The target is YukD, a small protein from Streptococcus intermedius. Its binding site combines an exposed strand, a neighbouring helix with several hydrophobic side chains, and nearby loops.

Target sequence: MRYEKINLTVKYKENYLDIRISNSLTWFCLEKLLYENVVANLSFPLDGQMHLQVKGKNIHIEKSDLLAYYPIGNGDVLEIIS

Starting minibinder, 72 residues long: DPGNSAEIRYPWKGKTITLVAVLEDGRITVYLKSDEASEAEIEEFAEYMIKNGKYARVARFAANIVEALRRQ

A model of the two together, with the target as the first chain:
């Protein structure tokens, strides 16, 4: 398996952030980083647990898996849903 | 190595300015670049981010992505 950087847009409510990151990151680490650096800066306590969803794709995410294991790539949007 | 760097892209006055965190020789450095903006425009963006208290948080975010990749 070959790792690469992918261009993703992260959406939280009405906020968008464009990032370029290695797909060798786990979903667990990505969720933690997004919570600490995006969600916590924009929201008081969450209305529930934070979840990531790939917009327009019916993908079940296992948090211990690498992003590279999933059919995501440049131009995909990760929605933060609480 | 794609795991040695991470980028965050910002729209600024109709152009794109990119914050980069990169691991080289065990050290993480953070810098701004753009294919579209002049160095003066990049400096203006940097001053805006510092004045509004955003630069340190965004730089830390990018550095933390690189650190997470190194540690996992």
């Amino acid at each position: 398996m070959r790792y690469e950087k992918i261009n993703l847009t992260v959406k939280y409510k009405e906020n968008y952030l464009d990032i370029r990151i290695s797909n060798s990151l786990t979903w667990f680490c990505l969720e933690k980083l997004l919570y600490e650096n995006v969600v916590a800066n924009l929201s008081f306590p969450l209305d529930g647990q934070m979840h990531l969803q790939v917009k327009g794709k019916n993908i079940h995410i296992e948090k211990s898996d690498l992003l590279a294991y999933y059919p995501i790539g440049n131009g995909d949007v990760l929605e933060i849903i609480s | 190595d794609p795991g040695n760097s991470a980028e965050i892209r910002y729209p600024w006055k109709g152009k794109t300015i990119t914050l980069v965190a990169v691991l080289e020789d065990g050290r993480i450095t953070v810098y701004l670049k753009s294919d579209e903006a002049s160095e003066a425009e990049i400096e203006e963006f940097a001053e805006y981010m510092i004045k509004n208290g955003k630069y340190a948080r965004v730089a830390r975010f990018a550095a933390n992505i690189v650190e997470a990749l190194r540690r996992q």

The binder's first strand pairs with the target's strand at Asp18 and Arg20, while its second helix lies against target residues including Leu17, Ile21, Leu25 and Leu33. Each mutant is built on, and compared with, the best design so far, called the baseline. All structures and outcomes are computed, and none is confirmed by experiment.

## Mutant 1: S5E/L23E/Q72R

Binder Ser5 hydrogen-bonds to target Lys5, and Leu23 has no steady contact. The terminal Gln72 hydrogen-bonds to target Ser24 and Thr26 and rests on Leu25. With all three swapped, predicted binding is far weaker. No reliable pose emerges; losing those hydrogen bonds may matter, but no single swap can be blamed.

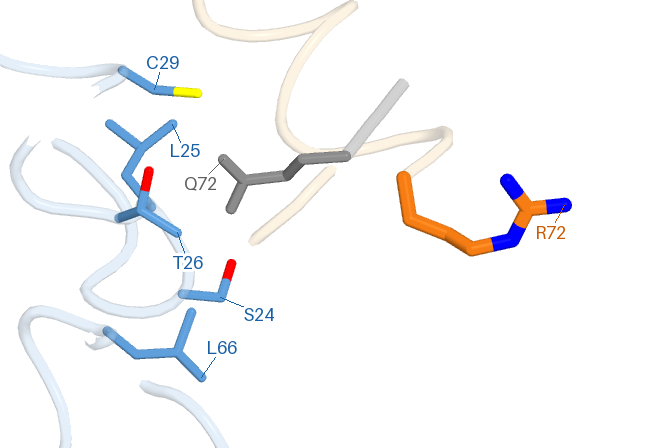
Q72R near target Ser24, Leu25 and Thr26, with the old side chain gray, the new one orange and target residues blue. Only one of the repeated predictions is pictured each time, with dashes for its possible hydrogen bonds; some don't hold up in repeat predictions, and the text doesn't count them.

## Mutant 2: R60Q

Arg60, on the binder's second helix, makes no lasting contact with the target. The mutant scores above the starting design and becomes the baseline. Glutamine finds no steady partner either, so contacts do not explain the gain.

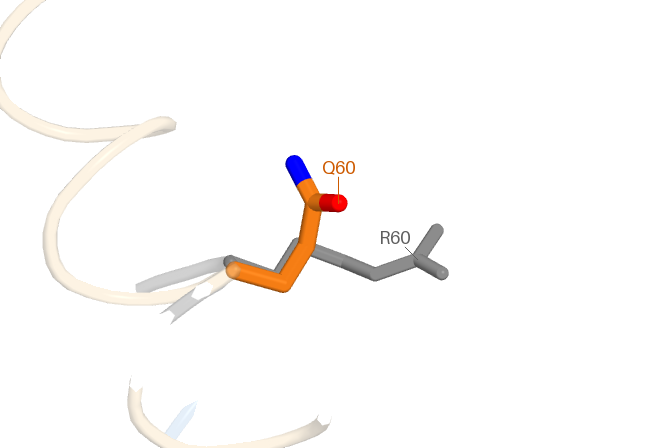
R60Q, with no target residue close enough to draw.

## Mutant 3: L69V

Near the end of that helix, Leu69 lies against target Ser22 and Leu25. Predicted binding is essentially unchanged, and the baseline keeps leucine. Valine retains only the Leu25 contact, suggesting that a smaller hydrophobic group suffices here.

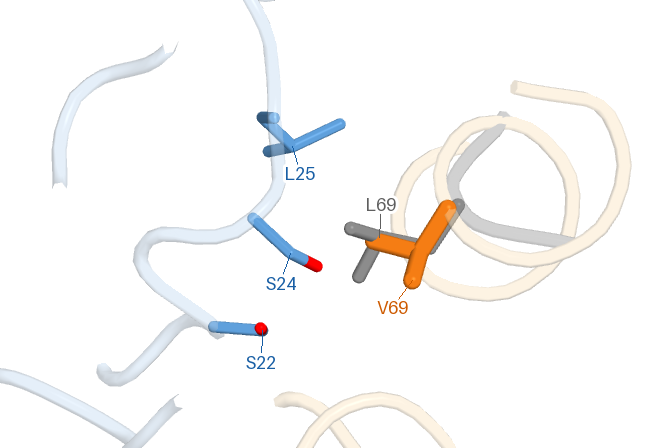
L69V beside target Ser22, Ser24 and Leu25.

## Mutant 4: P2L

Pro2, in the binder's opening loop, rests on target Tyr3 and Glu4. Computed binding goes down sharply. Leucine touches the same residues, so the cause may lie in the backbone, which proline's ring restrains and leucine leaves freer.

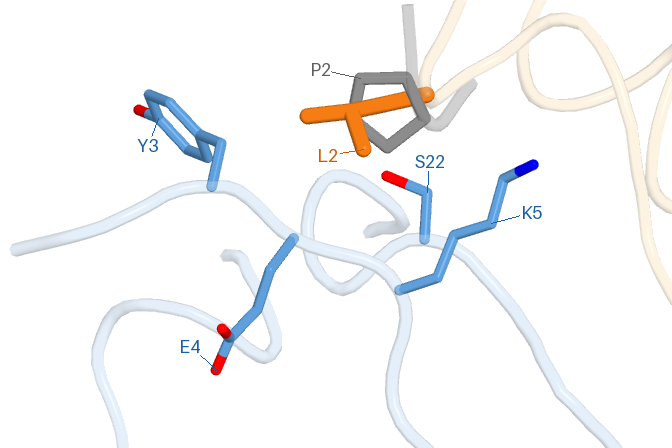
P2L beside target Tyr3, Glu4 and Lys5.

## Mutant 5: F61Y/Q72L

The binder's helical Phe61 nestles among target Leu17, Leu33, Asn37 and Val38, while its Gln72 holds the target's Ser24–Thr26 loop. The pair scores far below the baseline, and the binder's placement becomes uncertain. Burying a tyrosine hydroxyl could be costly, as could giving up glutamine's hydrogen-bonding amide.

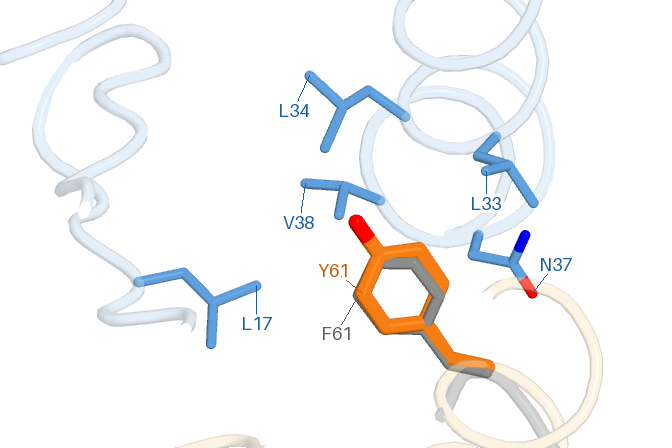
F61Y, laid onto the earlier design's pose, among target Leu17, Leu33, Asn37 and Val38.

## Mutant 6: R9H/Q72Y

Binder Arg9 pairs through its backbone with target Asp18, and binder Gln72 bonds to the target loop. Predicted affinity is much lower, with no dependable pose. Tyrosine may fit poorly where glutamine sits, though histidine's share of the loss is unknown.

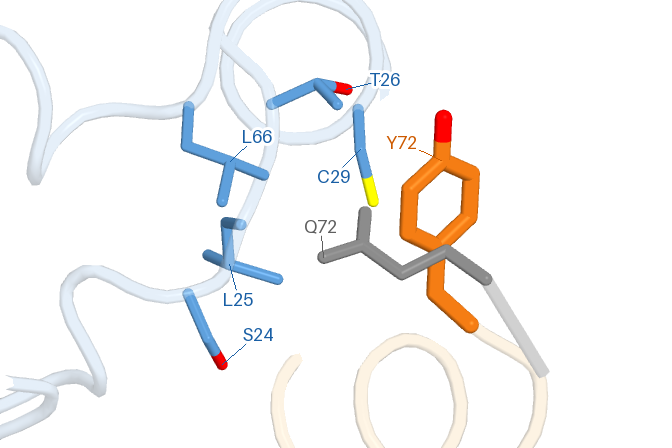
Q72Y near target Ser24, Leu25, Thr26 and Cys29.

## Mutant 7: E7I/I8Y

On the binder's first strand, Glu7 lies against target Arg20 and pairs with its backbone, while Ile8 touches target Leu17. The swaps are predicted to impair binding severely. No clear pose remains, perhaps because a bulky ring or the loss of an acid beside Arg20 disturbs strand pairing.

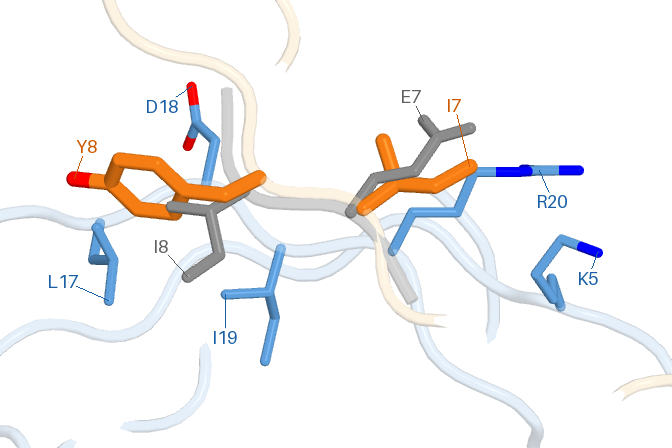
E7I/I8Y, laid onto the earlier design's pose, beside target Leu17 through Arg20.

## Mutant 8: R9Y/I65F

Binder Arg9 pairs with target Asp18, and Ile65, on the binder's second helix, touches target Ile21. Computed binding goes down steeply. Tyr9 keeps the backbone bond and spreads over target Asp18 to Arg20, while Phe65 additionally reaches target Leu25, Leu30 and Leu33. Elsewhere, binder Tyr10, Phe61 and Asn64 lose target Leu17, Val38 and Asn37, respectively. The larger rings may gain contacts by displacing their neighbours.

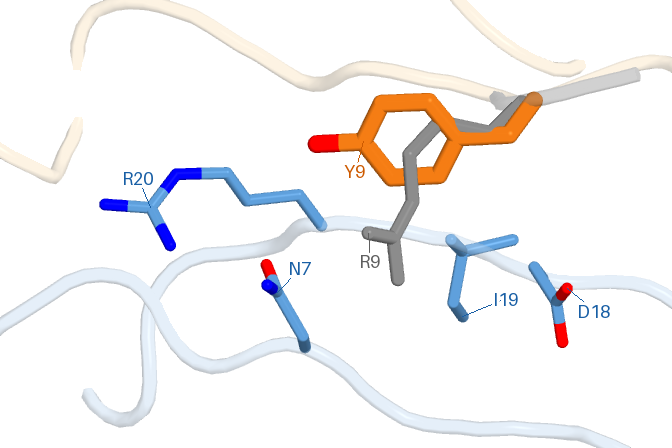
R9Y beside target Asn7, Asp18, Ile19 and Arg20.

## Mutant 9: P2E/A68R/Q72R

Binder Pro2 rests on target Tyr3 and Glu4, Ala68 grazes target Leu25 and Leu33, and Gln72 bonds to the target loop. This mutant scores far below the baseline and cannot be placed reliably. Arginine may be unwelcome beside those leucines, but losing proline could alone explain the drop.

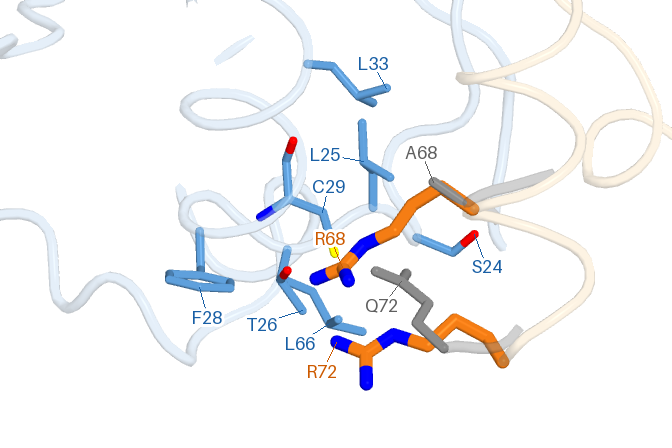
A68R/Q72R, laid onto the earlier design's pose, near target Leu25, Thr26, Cys29 and Leu33.

## Mutant 10: R9D

This swap reverses the charge of binder Arg9, the backbone partner of target Asp18. Predicted binding is weaker. The pairing survives, and binder Glu7 gains a salt bridge to target Lys5, but binder Asn64 loses its hydrogen bond to target Asn37. A positive side chain may suit the acidic Asp18 better.

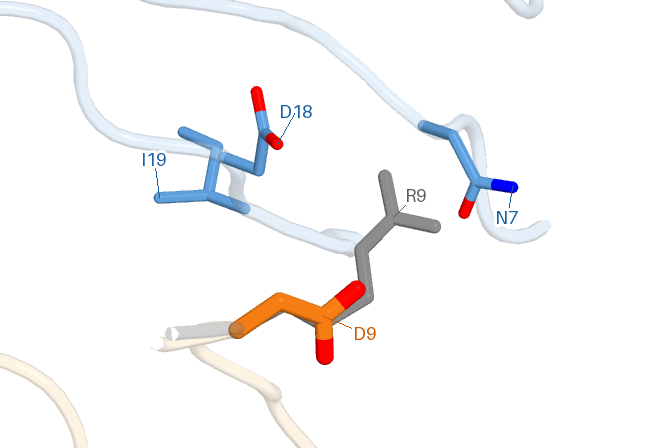
R9D beside target Asn7, Asp18 and Ile19.

## Mutant 11: P2L/I8M/N64H

Binder Pro2 contacts target Tyr3 and Glu4, Ile8 meets target Leu17, and Asn64 hydrogen-bonds to target Asn37. Together the swaps give far lower predicted affinity and no trustworthy pose. Because P2L is damaging alone, little can be inferred about the other two.

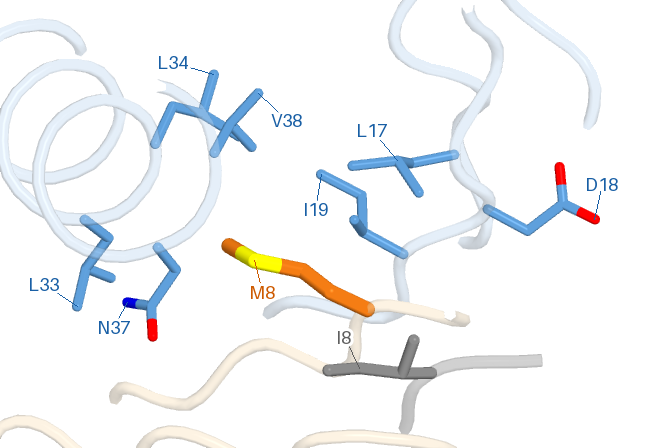
I8M near target Leu17, Ile19, Leu33 and Val38.

## Mutant 12: R57Y

Arg57, on the binder's second helix, only brushes target Asn41. Tyrosine here is predicted to impair binding. It lies against target Asn37 and Asn41 and bonds to the Asn37 backbone, but binder Phe61 loses target Leu33. The new polar contacts may not repay the lost hydrophobic one.

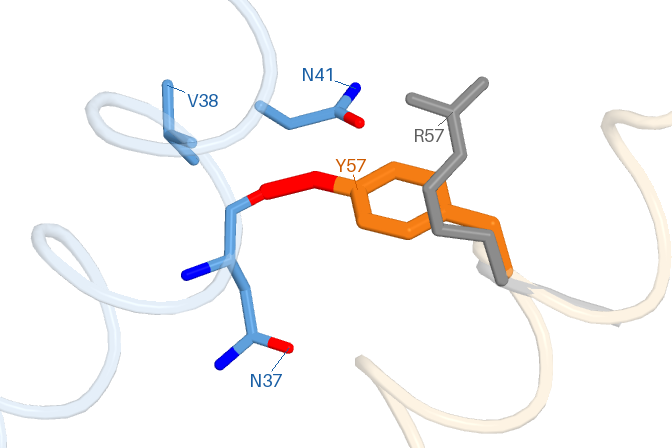
R57Y beside target Asn37, Val38 and Asn41.

## Mutant 13: N64F/Q72F

Both binder residues form hydrogen bonds, Asn64 to target Asn37 and Gln72 to target Ser24 and Thr26. Predicted binding is much weaker, and the pose is unresolved. Phenylalanine's side chain cannot replace an amide's hydrogen bonds, a plausible cost at either position.

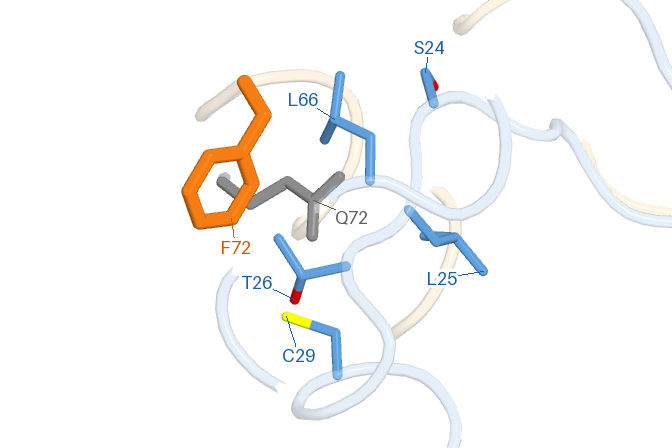
Q72F near target Ser24, Leu25, Thr26 and Cys29.

## Mutant 14: E24R/V30T/N64D

Glu24 and Val30, on the binder's second and third strands, lack steady target contacts, whereas its Asn64 bonds to target Asn37. Computed binding goes up, and all three swaps join R60Q in the baseline. Arg24 and Thr30 gain no lasting contact, and Asp64 loses the bond and sits near the similarly charged target Glu36. These contacts leave the improvement unexplained.

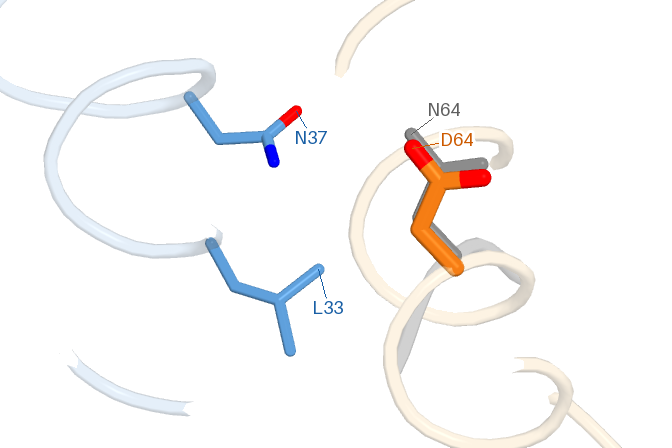
N64D beside target Leu33 and Asn37.

## Mutant 15: I65L

Binder Ile65, which touches target Ile21, is exchanged for its isomer. The mutant scores far below the baseline. Leucine keeps target Ile21 and adds Leu33, so lost contact is no explanation. The position may depend on isoleucine's particular branching, which would also fit the mutant containing I65F.

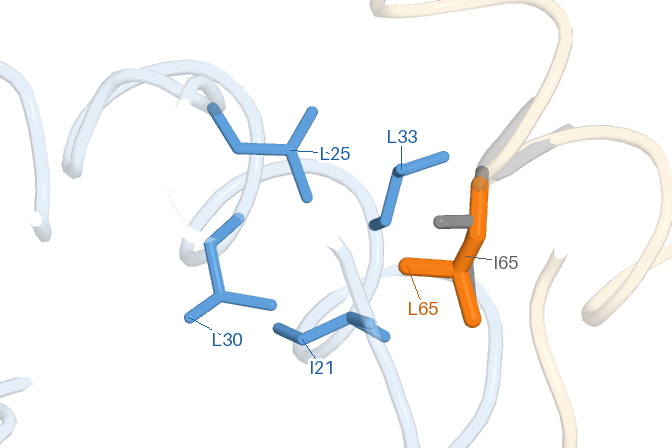
I65L among target Ile21, Leu25, Leu30 and Leu33.

## Mutant 16: V58L/A62L

Neither Val58 nor Ala62, on the binder's second helix, steadily touches the target. Predicted affinity is higher, and both swaps enter the baseline. Leu58 now reaches target Leu17, while Leu62 has no steady target partner. Binder Phe61 gains target Leu34, and Asp64 meets target Leu33 and bonds to Asn37, although binder Arg9 loses target Asn7 and Arg20. The added hydrophobic bulk may seat the helix better, but neither swap is isolated.

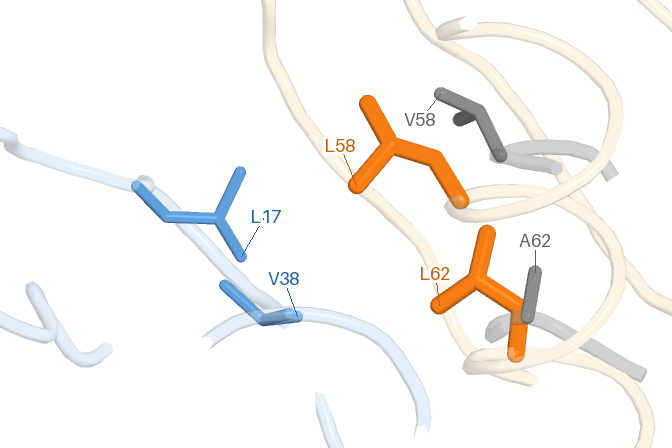
V58L/A62L near target Leu17 and Val38.

## Mutant 17: A6K/E7A/Q60V

Binder Ala6 lightly contacts target Arg20 and Ile21, Glu7 pairs with target Arg20, and Gln60 skims target Asn37. Computed binding goes down greatly, leaving no convincing pose. Adding a positive charge and removing a negative one beside Arg20 could create repulsion, though Q60V may contribute.

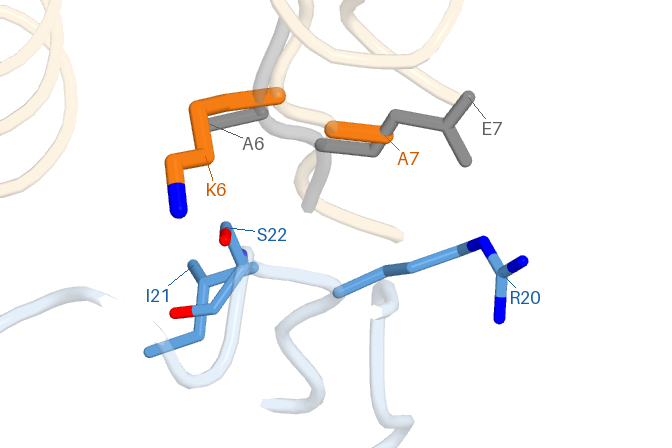
A6K/E7A, laid onto the earlier design's pose, beside target Arg20, Ile21 and Ser22.

## Mutant 18: I28V/L69R

Ile28, on the binder's third strand, has no stable target contact, while its Leu69 covers target Ser22, Ser24 and Leu25. The mutant scores below the baseline. Arg69 merely grazes Ser24 and Leu25, suggesting a cost from lost hydrophobic packing, although I28V cannot be excluded.

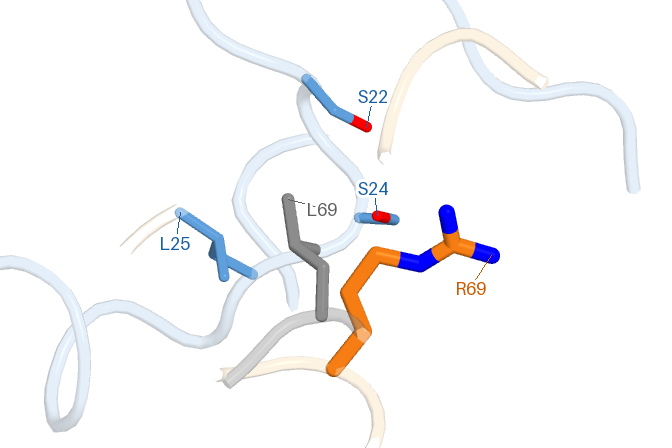
L69R beside target Ser22, Ser24 and Leu25.

## What the target wants

The best design is mutant 16, which carries E24R/V30T/V58L/R60Q/A62L/N64D. It scores far above the start, and its interface is predicted with confidence.

Final sequence: DPGNSAEIRYPWKGKTITLVAVLRDGRITTYLKSDEASEAEIEEFAEYMIKNGKYARLAQFLADIVEALRRQ

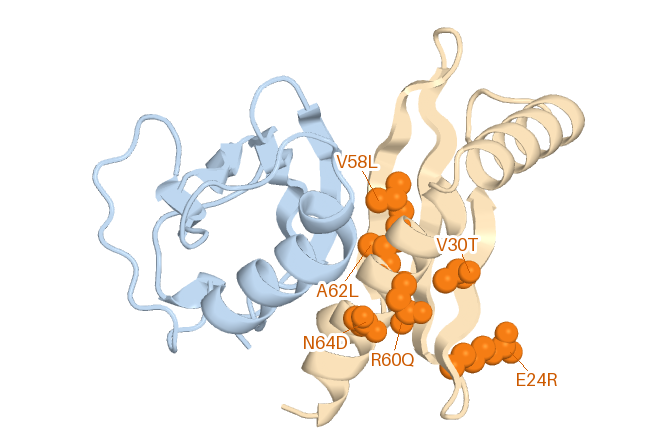
The final complex, with the target pale blue, the binder pale orange and side chains that differ from the start as orange spheres.

The predictions favor a binder that joins strand pairing to a closely fitted hydrophobic helix. On the strand, binder Glu7 and Arg9 pair with target Arg20 and Asp18, each opposite a complementary charge, and Ile8 covers target Leu17. On the helix, they favor leucine at 58 together with leucine at 62, phenylalanine at 61, isoleucine at 65, and leucine or valine at 69. Polar binder residues Arg57 and Asp64 border this patch, bonding to target Asn41 and Asn37.

At the binder's ends, the predictions favor keeping Pro2 and probably Gln72, though the latter is only ever swapped alongside other residues. They disfavor leucine at 2 or 65, aspartate at 9 and tyrosine at 57. Extra contacts alone are a poor guide, since larger aromatic side chains can touch more of this target while predicted binding weakens.